The target is a DUF6894 domain-containing protein from Mesorhizobium.

Target sequence: MALYYFDIDENGDLYPDDQGTNCEDFPQVKREAISALVDMIKESLPDGDHHRLSIKVRNDSGTIVLQVALNFDVEAEHRSARTSPDSHV

Starting antibody Fv, with its heavy chain (HC) and light chain (LC) each numbered sequentially: VH: QVQLVQSGAEVKKPGASVKVSCKGSGYTSNWRFVHWVRQAPGQRLEWIGEIKLRRGGAKYNQKFKGRVTLTVDISASTAYMELSSLRSEDTAVYYCARSIFNVIHIGVPIIWGQGTLVTVSS VL: DVVMTQSPLSLPVTPGEPASISCRSSQSLLSSFGKNKLNWYLQKPGQSPQLLIYGASNRDSGVPDRFSGSGSGTDFTLKISRVEAEDVGVYYCMQYFESPLTFGQGTKVEIK

Predicted complex (target, then binder):
Amino acid sequence: MALYYFDIDENGDLYPDDQGTNCEDFPQVKREAISALVDMIKESLPDGDHHRLSIKVRNDSGTIVLQVALNFDVEAEHRSARTSPDSHV
Amino acid sequence: QVQLVQSGAEVKKPGASVKVSCKGSGYTSNWRFVHWVRQAPGQRLEWIGEIKLRRGGAKYNQKFKGRVTLTVDISASTAYMELSSLRSEDTAVYYCARSIFNVIHIGVPIIWGQGTLVTVSS
Amino acid sequence: DVVMTQSPLSLPVTPGEPASISCRSSQSLLSSFGKNKLNWYLQKPGQSPQLLIYGASNRDSGVPDRFSGSGSGTDFTLKISRVEAEDVGVYYCMQYFESPLTFGQGTKVEIK
Repeated sequence: MALYYFDIDENGDLYPDDQGTNCEDFPQVKREAISALVDMIKESLPDGDHHRLSIKVRNDSGTIVLQVALNFDVEAEHRSARTSPDSHV
Repeated sequence: QVQLVQSGAEVKKPGASVKVSCKGSGYTSNWRFVHWVRQAPGQRLEWIGEIKLRRGGAKYNQKFKGRVTLTVDISASTAYMELSSLRSEDTAVYYCARSIFNVIHIGVPIIWGQGTLVTVSS
Repeated sequence: DVVMTQSPLSLPVTPGEPASISCRSSQSLLSSFGKNKLNWYLQKPGQSPQLLIYGASNRDSGVPDRFSGSGSGTDFTLKISRVEAEDVGVYYCMQYFESPLTFGQGTKVEIK
């Protein structure tokens, strides 16, 4: 059982964790970080071409022990192919 | 320590509007949402909506059919709920509640204001 | 909307005895990561609601260990192992699996 701090960054908006969460082991730390990331996406779906959501986990010494991130990028499937407008009837 | 202080009780006639304020003290950077919840006499708690403090955006319970507007003045650390076209069934205590943005309490009401009684009578 | 149903709605208790409150949801509140999106709140007489239990089974900071939450999916229980006079008030379950957030009817706990 140790105390971990989960700092959240959403598109450059920082939400530092000043309370911390006790976790039994590192697999729990990882589950908590991933679960929170999924919950945040479900609550506030990306609405632009770029969305970055990340969590950096610090131990009680301030060392970063885990980082998870989700990058959402919209890329156009097809650029217009209309460079030859009349080559067909 | 964050505390939420709401504006005082209001008495309104049917068809009027009311604007309830919710001022936070001890404001922190991890303050993400303000929720609004009401409780009519003898009734269950009813979620009205929430407003995101950064970048704006509000989400509403559809029961209110566009009668509610949530706003925020970040510089004054104050959230507002305006309810229009008041009816007698809107008589209730209105609460603001804040959530903090961390992995444990994502998006849930944690710290509640003292409540504001709104009475709608002819 | 997710409908939350509490039972009983009124619970008179003798101090020192256990109490149990049931909460049922109209759909599962269990996330794909195994987290139940259910909280319990207590509203003491003349006060605002306060968080007791989050995620179905986790006590909030400062909540006495006589309070415990259990259950998963659609059926949840709040237990008080030995009721004290300060435990009187209305207990609400609330789901946050989806919008709108919805509450149970409340269970009024009072000393008989």

All structures and outcomes here are computed predictions, and none has been tested by experiment.

The first mutant carries HC R54→P, and the predicted effect is inconsequential. Arginine lies against target D13 and hydrogen-bonds to the backbone of target L14. Proline keeps only the first of these contacts. Nearby, HC K52 comes to rest on target S44 and the backbone of HC L53 bonds to target Y15, which may offset the loss. The starting design remains the template.

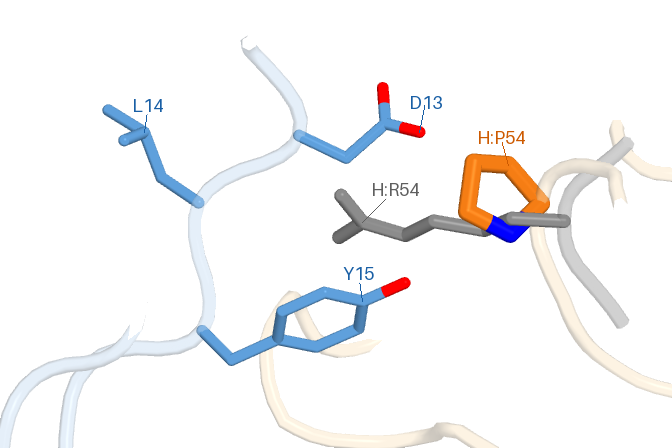
HC R54→P, with the old side chain in gray, the new one in orange, and target D13, L14 and Y15 in blue. In every panel, a dashed line is a polar contact in that particular model; the text follows the consensus of the predictions, so the two can differ.

The HC N30→V substitution is predicted to be neutral with respect to affinity. Asparagine rests against target Y15, whereas valine only grazes target Y15 and P16. The original contact therefore seems to contribute little, and the template is unchanged.

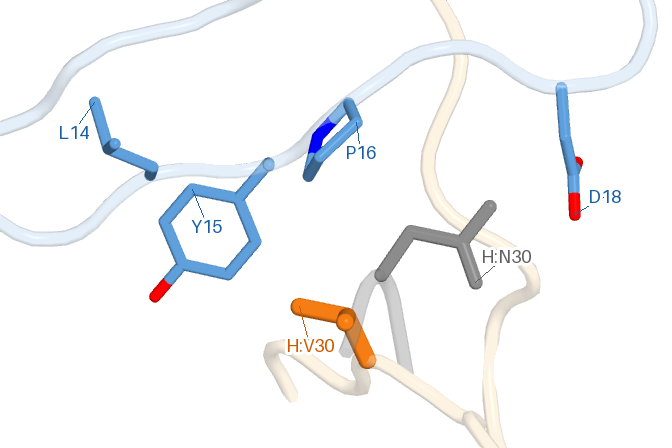
HC N30→V beside target L14, Y15, P16 and D18.

In mutant HC S29→W, modelled binding is preserved. Serine sits at the rim of the interface, brushing target L14, Y15 and P16. The much larger tryptophan merely skims target Y15, so its added surface finds little use. A contact appears elsewhere between HC I100 and target Q19, but the edit is not kept.

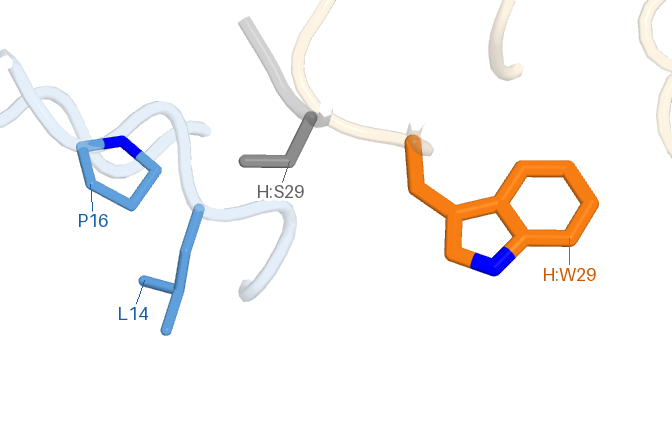
HC S29→W with target L14 and P16.

With HC F101→A, affinity for the target will probably increase. This phenylalanine, in the third HC loop, lies against target I8, Y15 and M40, while alanine reaches only target Y15. The lost contacts do not explain the gain. One possibility is that the ring crowds the site and a methyl group lets the loop settle more comfortably. This mutant becomes the template.

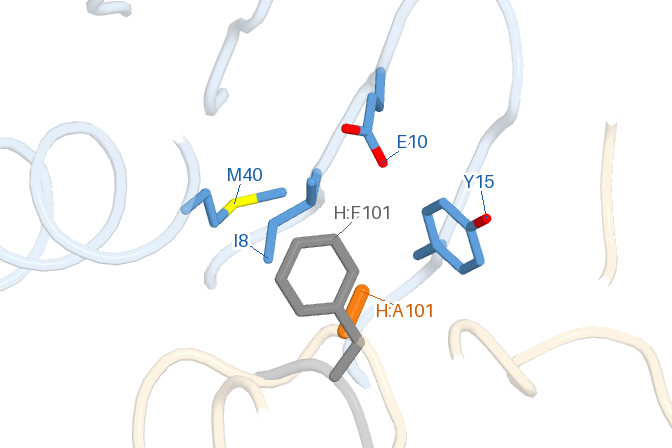
HC F101→A among target I8, E10, Y15 and M40.

For the HC V103→W + LC F33→D mutant, the computed verdict is detrimental. Tryptophan keeps valine's contacts with target F6 and A36 and adds target E32. Aspartate gives up the ring's packing against target I34 and V38, and although it hydrogen-bonds to target S35, it brings a negative charge close to target D39. Elsewhere, HC R32 leaves target M40, while HC N30 meets target P16 and HC I106 meets target I8. Repulsion and lost hydrophobic packing are plausible causes, but the two edits cannot be separated. Neither is kept.

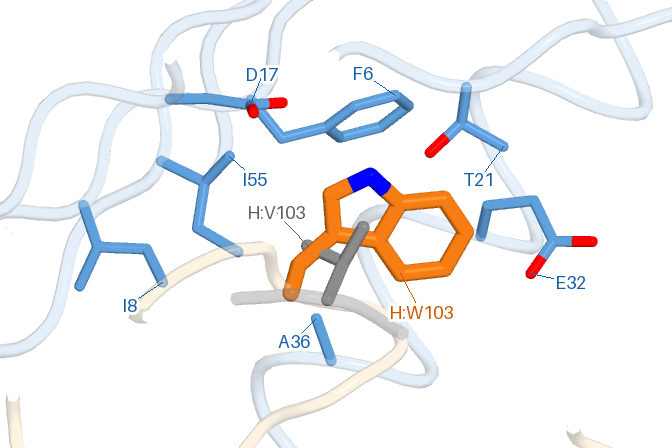
HC V103→W and its surroundings, including target F6, I8, E32 and A36.

The HC K59→S substitution is expected to leave affinity about the same. Lysine donates a hydrogen bond to the backbone of target E43, and the shorter serine makes no lasting contact. Such a bond may be worth little when water can take its place. The template keeps lysine.

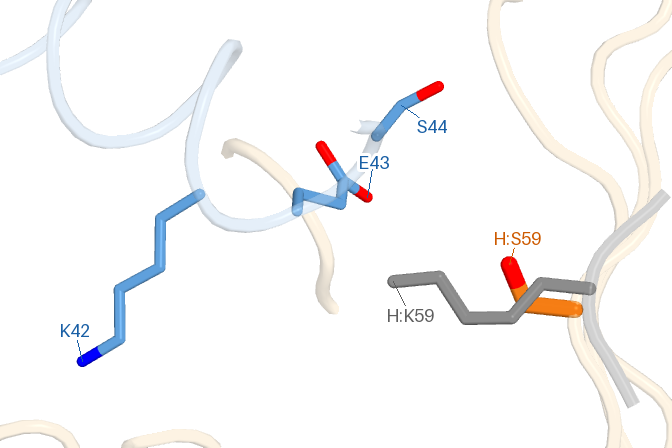
HC K59→S near target K42, E43 and S44.

Mutant LC F97→L retains its predicted binding. Both residues hydrogen-bond to target K42 through their backbone, an interaction that has no evident need for an aromatic side chain. The edit is not carried forward.

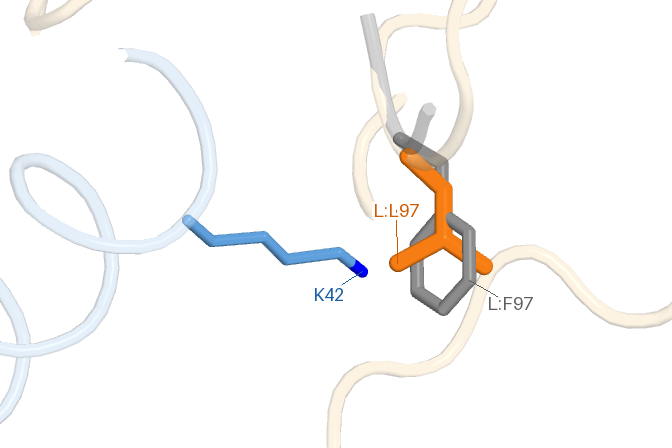
LC F97→L beside target K42.

If HC R55→Y + LC F33→Q are introduced, affinity will probably decrease. Arginine packs and forms a salt bridge with target D13 while bonding to the backbone of target N11. Uncharged tyrosine makes only glancing contacts, and neighbouring HC R54 slips off target Y15. On the LC, glutamine keeps target S35 but loses the hydrophobic target I34 and V38. Either edit, or both, could account for the decline, and the template stands.

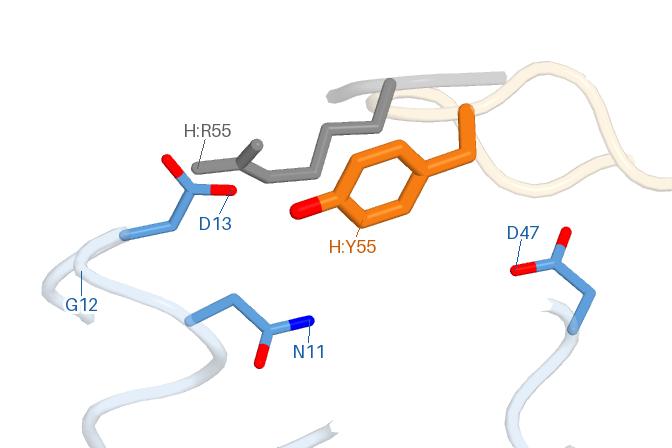
HC R55→Y with target N11, G12, D13 and D47.

The prediction for HC R54→G + LC F97→L is detrimental. In the template, arginine lies along target D13 and Y15, which glycine scarcely reaches. Leucine this time loses the backbone bond to target K42. New hydrogen bonds from HC L53 to target Y15 and from HC N102 to target G20 do not make up the difference. Since the LC edit was neutral alone, suspicion falls on glycine, which removes a side chain and may loosen the loop, or on the combination. Both edits are dropped.

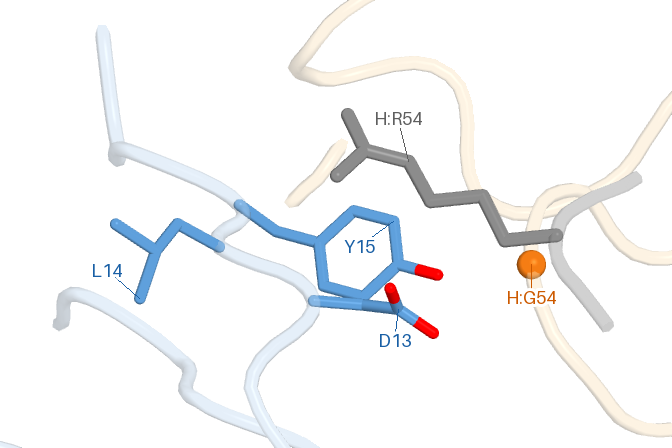
HC R54→G beside target D13, L14 and Y15.

The HC G107→H substitution is neutral for predicted affinity. Glycine's backbone bond to target E43 gives way to histidine packing against target D39, M40 and E43, and HC N102 gains hydrogen bonds to target G20 and T21. The exchange appears roughly even despite the broader contact, and glycine stays.

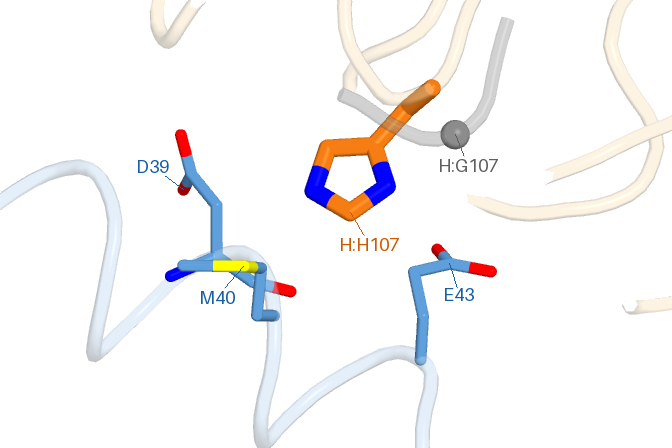
HC G107→H against target D39, M40 and E43.

In mutant HC R54→K, computed binding is preserved. Lysine lies against target D13 and Y15 as arginine does, and adds a hydrogen bond to the backbone of target L14. One long, positive side chain apparently substitutes for another beside this acidic residue. The template is unchanged.

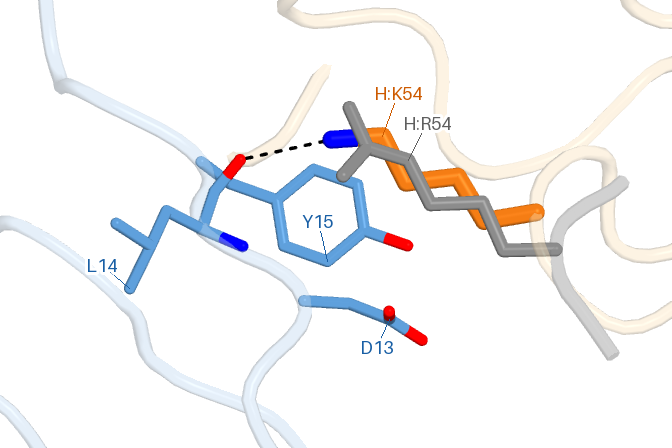
HC R54→K with target D13, L14 and Y15.

With HC L53→V + HC I110→D, affinity will probably increase by a large margin. Neither position makes a steady contact with the target, before or after. The visible gains are elsewhere: HC R32 bonds to the backbone of target M40, and HC V103 reaches target E32. This suggests an indirect effect, perhaps on the shape of the second and third HC loops, though neither edit can be credited alone. Both enter the template.

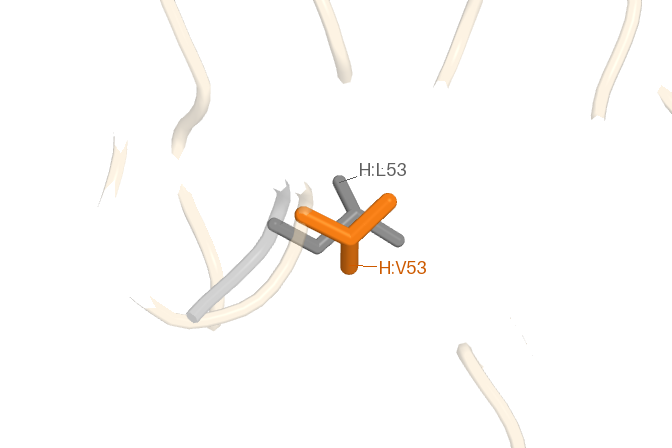
HC L53→V, with no target residue close enough to be drawn.

For HC R54→N + HC I100→S, the modelled verdict is detrimental. Asparagine still touches target D13 and hydrogen-bonds to target Y15, but arginine's salt bridge to target D13 and its bond to the target L14 backbone are gone. HC position 100 has no steady contact with either side chain. Nearby, HC N102 switches its hydrogen bond from target D17 to Q19, and HC V103 leaves target E32. Lost charge is an incomplete explanation, since proline was tolerated at HC 54 in an earlier template, and serine may also disturb its own loop. Neither edit is kept.

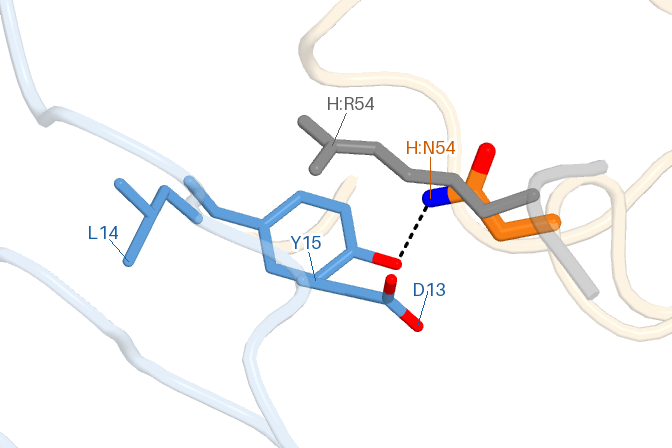
HC R54→N beside target D13, L14 and Y15.

The HC H105→K substitution is predicted to enhance affinity. Neither histidine nor lysine holds a steady contact with the target. Around them, HC V103 gains target I8 and HC E50 no longer sits close to the like-charged target E43, while HC F33 loses target E43 and HC R32 loses its bond to the target M40 backbone. Relieved repulsion, or longer-range attraction between lysine and this acidic surface, may explain the gain. The edit joins the template.

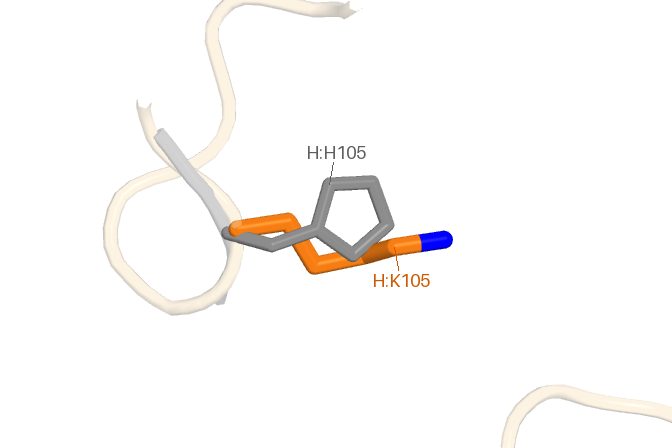
HC H105→K, with no target residue near enough to appear.

Mutant HC S29→G shows essentially unchanged predicted binding. Serine brushes target L14, Y15 and P16, and glycine brushes the first two. Together with the tryptophan mutant, this suggests a rim position that is indifferent to size. Serine stays.

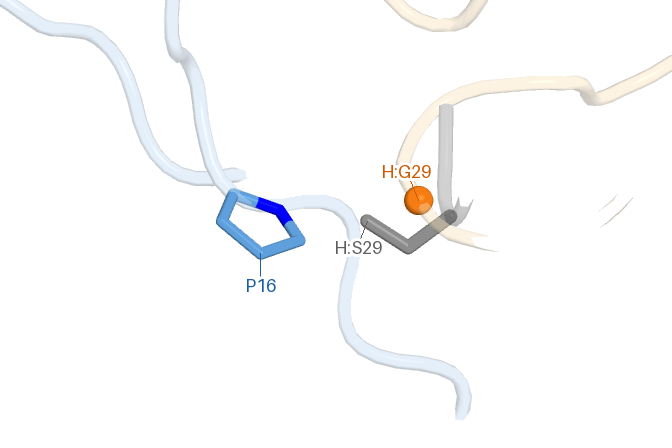
HC S29→G near target P16.

With HC I106→S, affinity will probably stay put. Isoleucine's packing against target A36, D39 and M40 is replaced by a hydrogen bond to target E43. HC R32 gains bonds to target M40 and S44, and HC K52 to target S44, while HC V103 leaves target I8 and LC K35 leaves target S35. Polar gains seem to balance the lost packing, and the template keeps isoleucine.

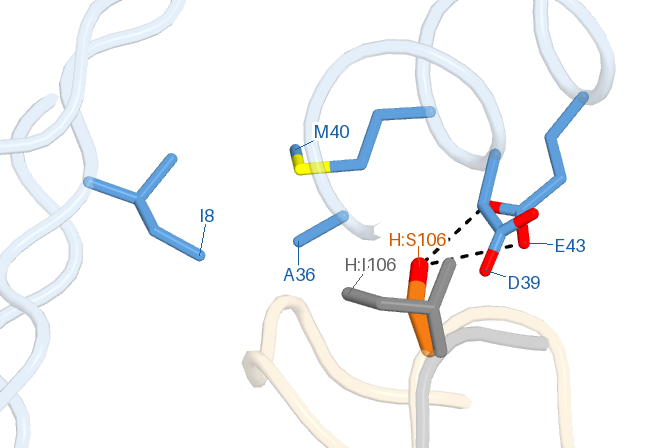
HC I106→S among target I8, A36, D39, M40 and E43.

For HC R32→K + LC K37→V, the predicted verdict is severely detrimental. Arginine's broad guanidinium group bridges target E10 and E43, and its side chain rests on target Y15 and M40. Lysine retains only target E10 and Y15. Valine, meanwhile, abolishes the LC salt bridge to target D39. Packing shifts as well: HC F33 gains target E43 and HC I104 gains target T21, while HC V103 loses target I8 and LC K35 loses target S35. Broken charge pairs along the target helix are the likely cause, though each edit's share is unknown. Both are dropped.

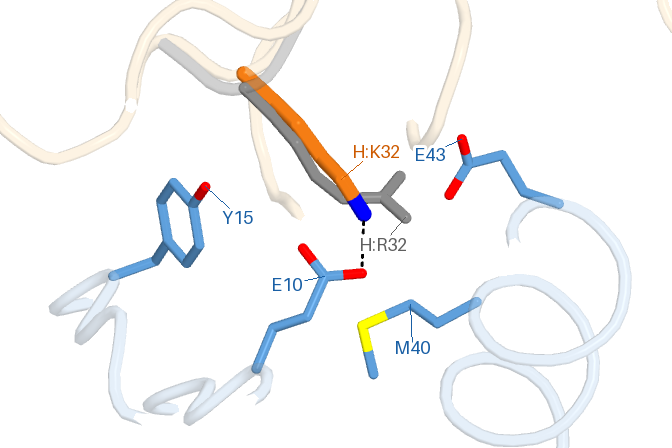
HC R32→K with target E10, Y15, M40 and E43.

The LC K35→Y substitution is computed to be neutral for affinity. Lysine forms a salt bridge with target E32 and touches target S35. Tyrosine hydrogen-bonds to the same glutamate and lies along target R31, E32 and S35, while LC F33 gains packing against target R31. These contacts plausibly compensate for the lost charge pair. The template keeps lysine.

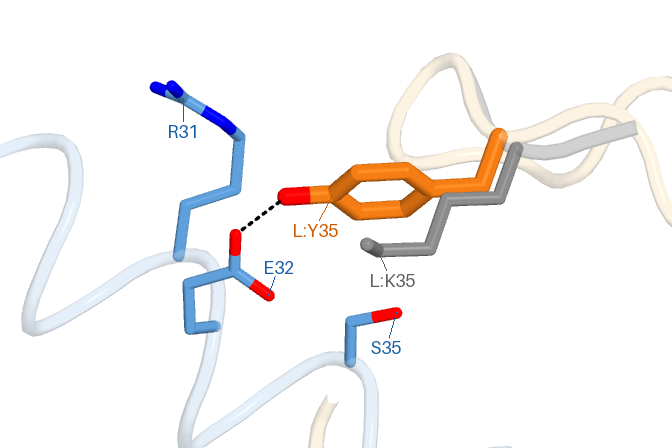
LC K35→Y beside target R31, E32 and S35.

The best design overall carries HC L53→V + HC F101→A + HC H105→K + HC I110→D. It is predicted to bind far better than the starting antibody, and its interface is modelled with confidence.

Final sequence: VH: QVQLVQSGAEVKKPGASVKVSCKGSGYTSNWRFVHWVRQAPGQRLEWIGEIKVRRGGAKYNQKFKGRVTLTVDISASTAYMELSSLRSEDTAVYYCARSIANVIKIGVPDIWGQGTLVTVSS VL: DVVMTQSPLSLPVTPGEPASISCRSSQSLLSSFGKNKLNWYLQKPGQSPQLLIYGASNRDSGVPDRFSGSGSGTDFTLKISRVEAEDVGVYYCMQYFESPLTFGQGTKVEIK

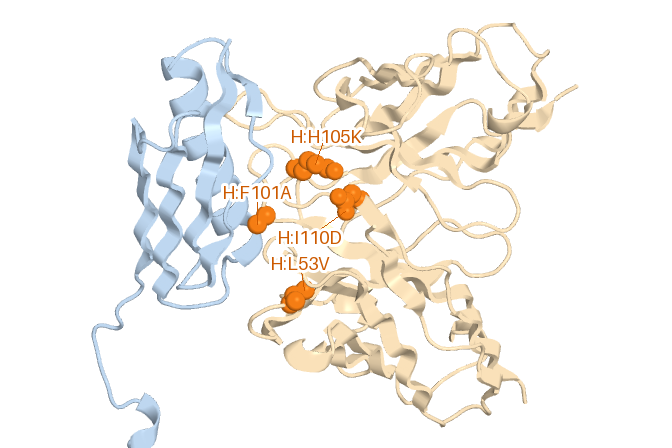
The whole final complex, with the target in pale blue, the binder in pale orange, and the side chains that differ from the start as orange spheres.

The predictions favor a binder that meets this target's acidic residues with positive side chains. HC R32 spans target E10 and E43, HC K52 pairs with target E10, HC R55 with target D13, and LC K37 with target D39. Mutants replacing HC R32, HC R55 or LC K37 all fare worse, although each carries two edits. Other charges are negotiable: LC 35 accepts tyrosine against target E32, and HC 54 accepts lysine or proline, while glycine and asparagine there appear only in poorer double mutants.

For packing, the favored design places a hydrophobic ring at LC 33 against target I34 and V38, a small alanine at HC 101 against target Y15, and valine at HC 103 against target F6, I8 and A36. Isoleucine at HC 106 covers the target helix, though serine does about as well. Away from direct contact, the predictions favor lysine at HC 105 and the pairing of HC V53 with HC D110, whereas the single edits at HC 29, 30, 59 and 107 and at LC 97 make little difference. They argue against a bulky ring at HC 101 and, less certainly, against a polar residue at LC 33, a negative charge beside target D39, and giving up the salt bridges to target D39 and E43 together.